A protein surface that mixes greasy side chains with charged ones poses a double problem: a binder has to cover the former without stranding the latter away from water or a polar partner. The target here, the DNA translocase FtsK from Cytobacillus firmus or a portion of it, offered such a surface across its helices and loops. Every structure described below, and every gain, loss or tie, was a computational estimate rather than a measurement.

The target sequence was: MRRITKSVANERYVEGQQVVIDEQTASISLLQRRLRIGFISAVMIMDRMEEEGVVGPYNGPLPREVLVKKHRSDN

The 92-residue minibinder started as: MVRLRMIVHFSGGSTTIEVEADVDLDEVPDDPDDQTFSVIATITGEPPQEGTLKVSRVSSRLRVTLEDDFDGEVTAEADDDEDGELSASNYN

Modelled complex:
Amino acid sequence: MRRITKSVANERYVEGQQVVIDEQTASISLLQRRLRIGFISAVMIMDRMEEEGVVGPYNGPLPREVLVKKHRSDN
Amino acid sequence: MVRLRMIVHFSGGSTTIEVEADVDLDEVPDDPDDQTFSVIATITGEPPQEGTLKVSRVSSRLRVTLEDDFDGEVTAEADDDEDGELSASNYN
């Protein structure tokens, strides 16, 4: 298998998931900015969240649905 | 000059990205591990982004590697070109 940014995506997955849930925005560019990671790593995190039911499927130019609501205790 | 169009399918989910670049096939090295030839590529999306696409040959196909500004890369092989456009799929 060719090089994939799997180690960054694995290490930063929990942070990325929390960012998406807190912001209620499934945005690759948001992950890039908040985690300071590259585009490819952000896509891998997003795909894993889709696989785990955190976000909906790829929606082209439109944002994906965030399927997990943020918790009130963070308020 | 050939318009390379790469469709990358990530195996963990449903994300696809389109990467486009104009590639002069006469400049593409025959050594598949030769990384000296690169072009600027457009990654379509919202927002669109730019990346570096390194291109070399593997037998009768092209090896293409998309790199971002960090440590991310994805490599695919493009199928043959009949009309000046190529397509590739990521085989993660």

The first variant changed the binder's loop residue Phe70 to Ser. The starting design could not be placed reliably on the target, so the old ring had no contacts to assign. The modelled interface improved, and this became the best design so far. Ser70 only grazed the target's Gly38, which suggested that removing an obstructive ring mattered more than adding a contact.

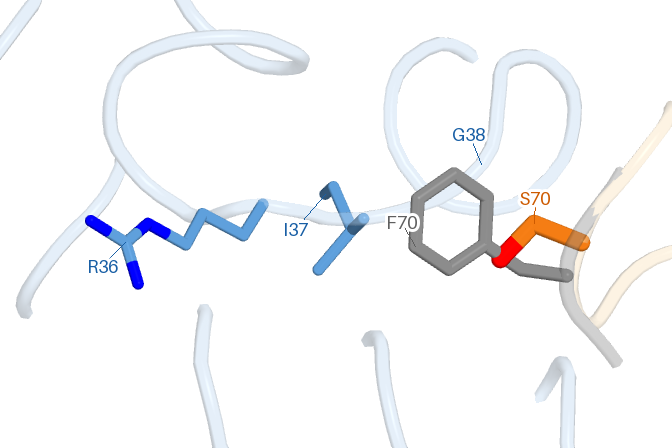
Phe70 to Ser near target Arg36, Ile37 and Gly38, with the old side chain gray, the new one orange and target residues blue. Dashes in these pictures mark polar contacts in a single prediction; the text follows the consensus of the predictions, so the two can differ.

Next came Gly12 to Ala with Asn90 to Leu. The loop backbone at Gly12 had hydrogen-bonded to target Asp47, while Asn90, on a strand, had no consistent partner. The pair came out ahead in the prediction and was kept. Ala12 preserved the bond and rested against target Asp47 and Glu51, while Leu90 found no partner and binder Ile17 left target Val43. The added methyl may have helped, but neither mutation was tested alone.

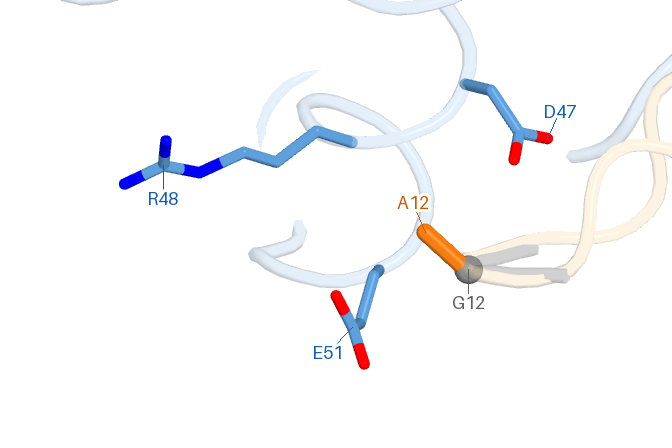
Gly12 to Ala beside target Asp47, Arg48 and Glu51.

Asp34 to Glu lengthened a loop residue that made no lasting contact with the target. This variant was predicted to bind better and was carried forward. Glu34 made none either, but the binder settled differently. Backbone bonding to target Asp47 passed from binder Gly13 and Ser14 to Ser11, Ala12 reached target Glu50, and Ser14 met target Pro57. The contacts did not explain how so distant a mutation caused this.

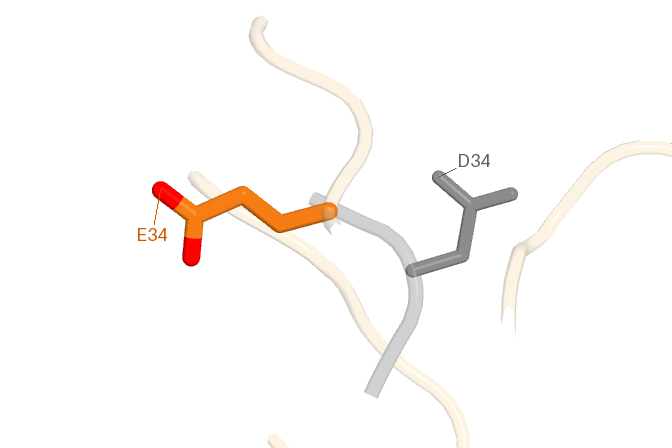
Asp34 to Glu, with no target residue close enough to draw.

Ser14 to Ala removed a loop hydroxyl. The serine had lain against target Pro57 and Tyr58, hydrogen-bonding to Glu50 and the Tyr58 backbone. The modelled interface deteriorated, and the mutation was dropped. Ala14 merely brushed Tyr58, and new contacts elsewhere apparently could not replace the serine's bonds.

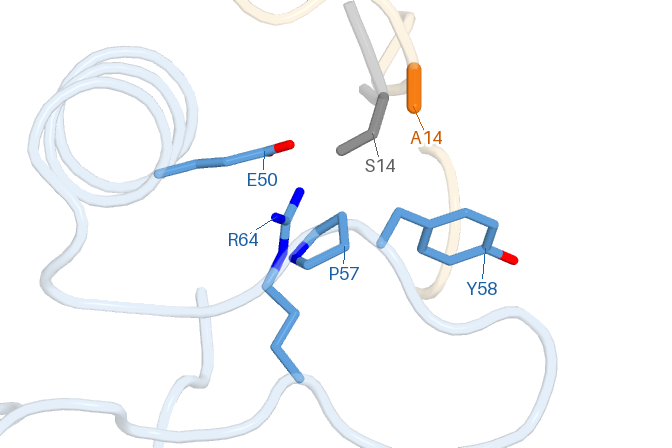
Ser14 to Ala among target Glu50, Pro57, Tyr58 and Arg64.

Ala12 to Gly was then combined with Gly72 to Thr. Ala12 had contacted target Asp47, Glu50 and Glu51, while the strand residue Gly72 had skimmed Ile40 and Ser41. The prediction was about level, so neither was kept. Gly12 almost lost touch with the acids, whereas Thr72 leaned on target Ser7 and Ile40 and hydrogen-bonded to Ser41. A loss and a gain may have cancelled.

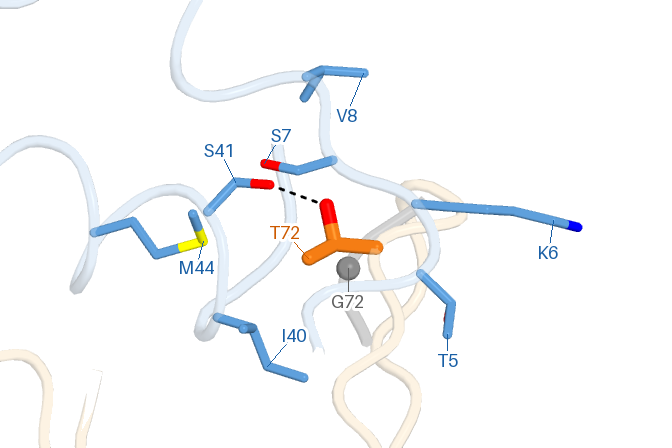
Gly72 to Thr, with target residues including Ser7, Ile40 and Ser41.

Phe10 to Val shrank a strand residue that had covered Val43, Met44 and Asp47 on a target helix. The variant came out behind in the prediction and was discarded. Val10 made no lasting contact, probably because it was too short to shield the hydrophobic patch that the ring had reached.

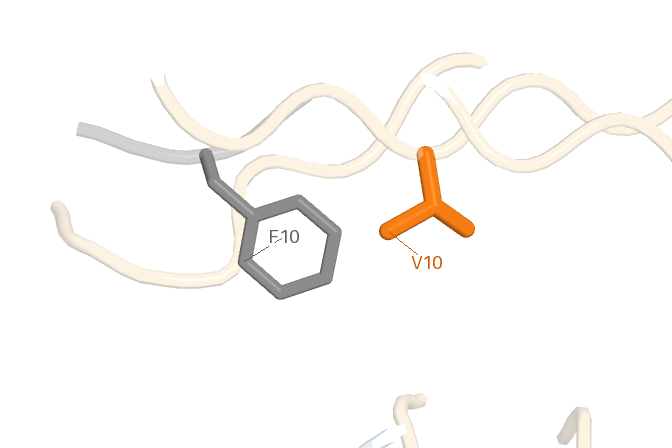
Phe10 to Val, with the old binder overlaid on the new pose and no target residue close enough to draw.

Another variant paired Glu73 to Phe with Asn92 to Ala. The strand residue Glu73 had lightly touched target Ile4, Thr5, Ile40 and Met44, and the terminal Asn92 had grazed Met44. Predicted binding was essentially unchanged, and both were set aside. Phe73 lay against target Thr5 and paired with its backbone, Ala92 met Ile4, and binder Thr75 paired with the Arg3 backbone. These extra contacts along the target's N-terminal stretch brought no evident net benefit.

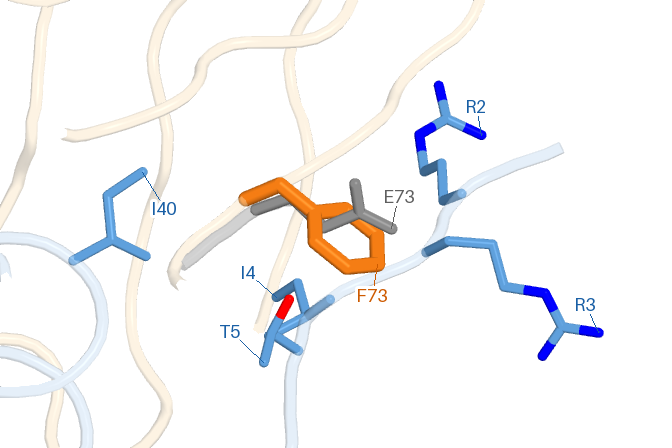
Glu73 to Phe near target Arg3, Ile4, Thr5 and Ile40.

Ile43 to Lys put a charge on a strand where the isoleucine had pressed against target Phe39. The variant was predicted to bind far worse and was rejected. Lys43 still touched Phe39 and also reached target Ile28, but these hydrophobic neighbours probably offered little compensation for drawing an amino group away from water.

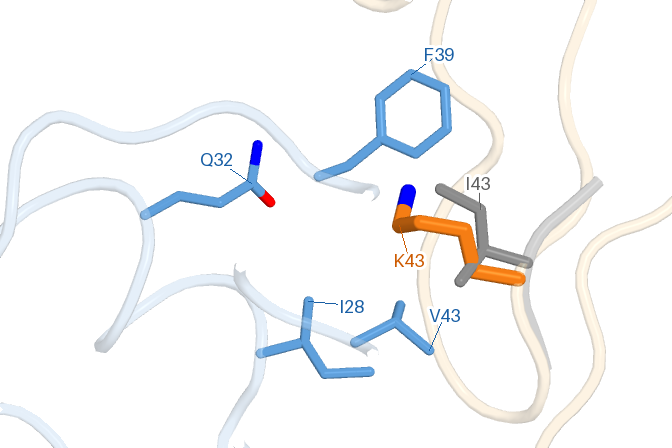
Ile43 to Lys beside target Ile28, Gln32, Phe39 and Val43.

Gly72 to Gln revisited the position that had skimmed target Ile40 and Ser41. The modelled interface held about steady, and glycine stayed. Gln72 spread over both residues and Met44, so there seemed to be room for a side chain but little reward for this one.

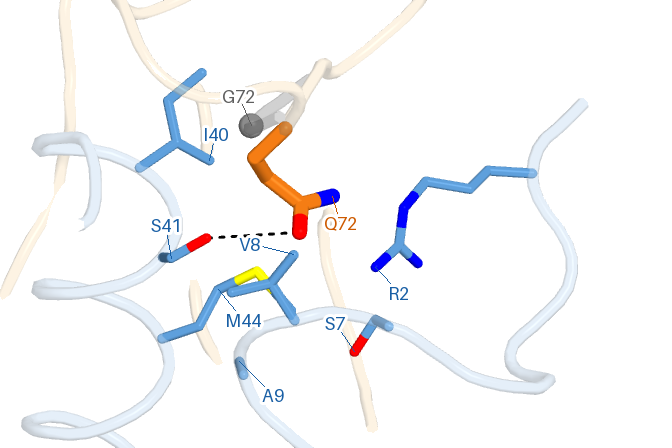
Gly72 to Gln, with target residues including Ile40, Ser41 and Met44.

Asp68 to Gln altered a loop residue that had nestled against target Gly38, Phe39 and Ile40, hydrogen-bonding to the backbone of the latter two. The prediction hardly moved, and aspartate was retained. Gln68 held on to Phe39 alone, while binder Asp71 gained a backbone pairing with target Val8. Aspartate suits the free backbone NH groups at the start of a helix, but contacts gained elsewhere may have covered its loss.

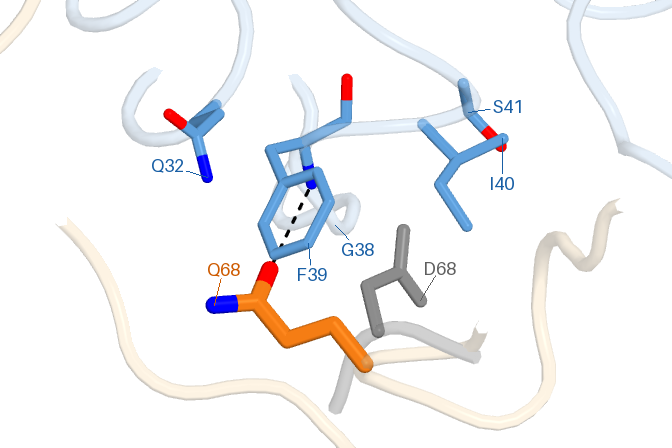
Asp68 to Gln near target Gly38, Phe39 and Ile40.

Leu66 to Lys replaced a strand residue that had rested on target Ile40. This variant fell far behind in the prediction and was abandoned. The binder could no longer be placed reliably at all. The charge may have been unwelcome beside Ile40, or may have disturbed the binder's own packing.

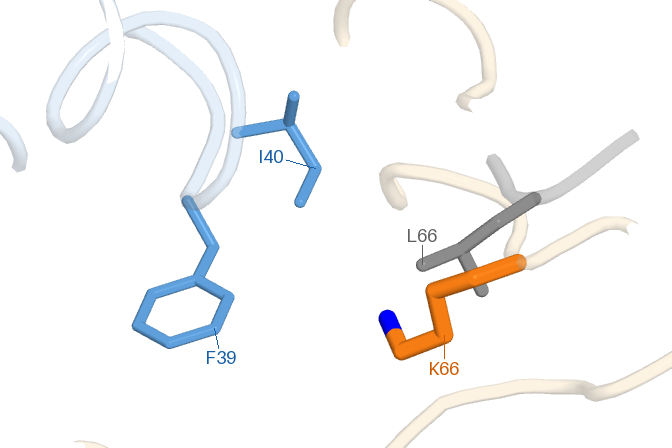
Leu66 to Lys beside target Phe39 and Ile40.

Ile17 to Phe was tried with Glu73 to Gln. From its strand, Ile17 had contacted target Phe39, Ile40 and Val43, while Glu73 had only light contacts, including Thr5. The modelled interface deteriorated sharply, and neither was kept. Phe17 touched the same residues, and Gln73 made a backbone hydrogen bond to Thr5. Crowding by the ring was plausible, but the contacts neither explained the loss nor assigned it to one mutation.

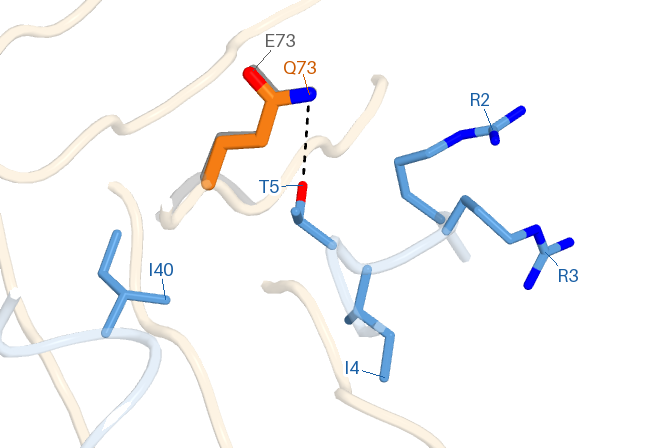
Glu73 to Gln near target Arg3, Ile4, Thr5 and Ile40.

Thr75 to Glu added a negative charge at a strand position with no consistent target partner. The variant came out ahead in the prediction and became the best design so far. Glu75 just reached target Arg2 and Arg3, suggesting a loose electrostatic attraction. Binder Glu46 also gained a hydrogen bond to the target's Ile28 backbone, and Asp71 to Ser41 and the Gly38 backbone. Leu66 left Ile40, so that contact itself appeared dispensable.

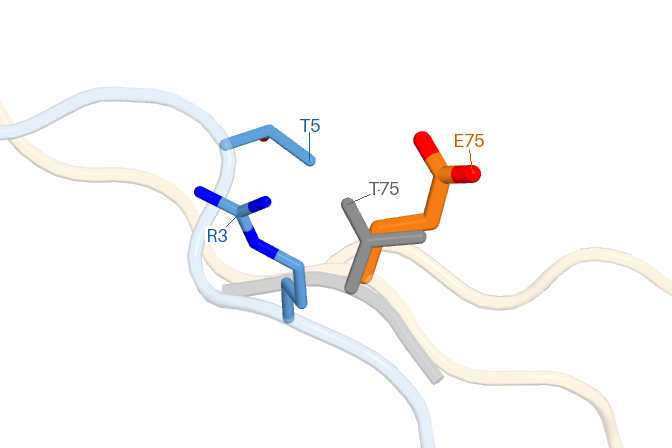
Thr75 to Glu near target Arg3 and Thr5.

Val74 to Trp enlarged the neighbouring strand residue, which had sat against target Ile40. Predicted binding was much worse, so valine remained. Trp74 touched both Ile40 and Met44, but binder Glu73 lost its backbone pairing with target Lys6, and Leu90 left Arg3. The bulky indole probably pried the target's N-terminal stretch away from the strand.

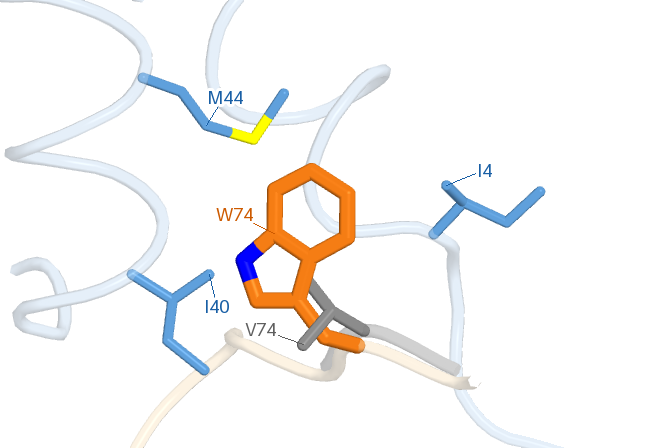
Val74 to Trp among target Ile4, Ile40 and Met44.

Ser70 to Thr added a methyl where the serine had brushed target Arg36, Ile37 and Gly38. The modelled interface neither improved nor deteriorated appreciably, and serine stayed. Thr70 settled against Ile37, so either small polar residue seemed to fit.

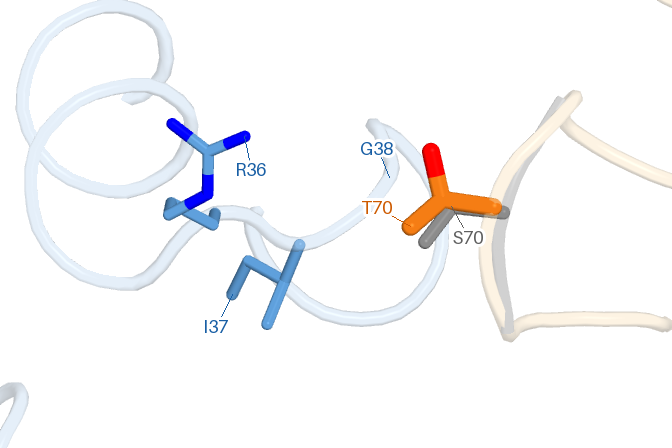
Ser70 to Thr beside target Arg36, Ile37 and Gly38.

Ser14 to Lys replaced a serine that by then hydrogen-bonded to target Glu50, Arg64 and the Tyr58 backbone, while lying against Pro57 and Tyr58. The variant was predicted to bind worse and was dropped. Lys14 formed no salt bridge with Glu50 and only grazed Tyr58. Together with the alanine result, this suggested that the niche needed a short hydrogen-bonding side chain.

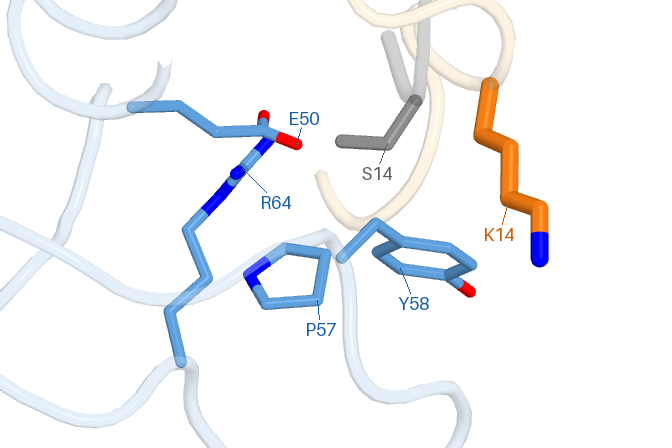
Ser14 to Lys among target Glu50, Pro57, Tyr58 and Arg64.

Ile17 to Leu was combined with Glu75 to Tyr. Ile17 had bridged target Phe39, Ile40 and Val43, and Glu75 had lain just within reach of Arg2 and Arg3. The pair came out far behind in the prediction and was discarded. Leu17 retained only Phe39, Tyr75 had no lasting partner, and the binder moved, pulling Ser14 off target Pro57. The altered branching, the lost charge or both could have been responsible.

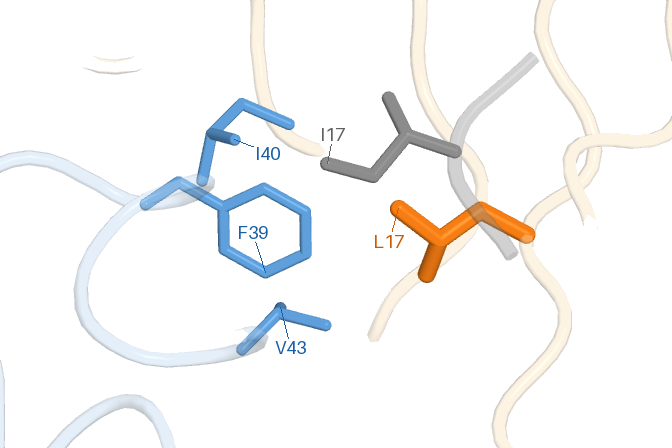
Ile17 to Leu beside target Phe39, Ile40 and Val43.

The best design overall carried Gly12 to Ala, Asp34 to Glu, Phe70 to Ser, Thr75 to Glu and Asn90 to Leu. It was predicted to bind far better than the start, with a confidently modelled interface.

Its sequence was: MVRLRMIVHFSAGSTTIEVEADVDLDEVPDDPDEQTFSVIATITGEPPQEGTLKVSRVSSRLRVTLEDDSDGEVEAEADDDEDGELSASLYN

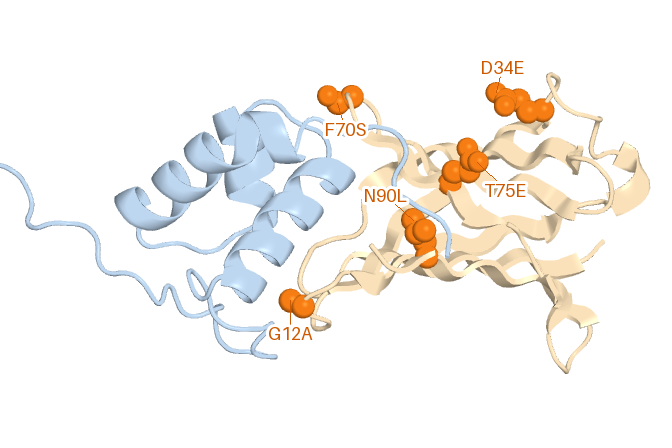
The final complex, with the target pale blue, the binder pale orange and side chains that differ from the start as orange spheres.

The predictions favored close-fitting hydrophobic cover for the target's Phe39, Ile40, Val43 and Met44. On the binder, that meant a large ring at position 10, isoleucine at 43, a compact valine at 74 and probably isoleucine at 17, although that position was never mutated alone. Around this patch, they favored a loop presenting the backbone of Ser11 and Ala12 to target Asp47, with a serine at 14 reaching Glu50, Tyr58 and Arg64. Elsewhere they favored a small polar residue at 70, backbone pairing between 73 and target Lys6, and an acid at 75 near the target's N-terminal arginines. Binder positions 68 and 72 tolerated the alternatives tried. The changes to avoid, by these predictions, were lysine at binder positions 43 or 66, a bulky ring at 70 or 74, and loss of the ring at 10 or the hydroxyl at 14.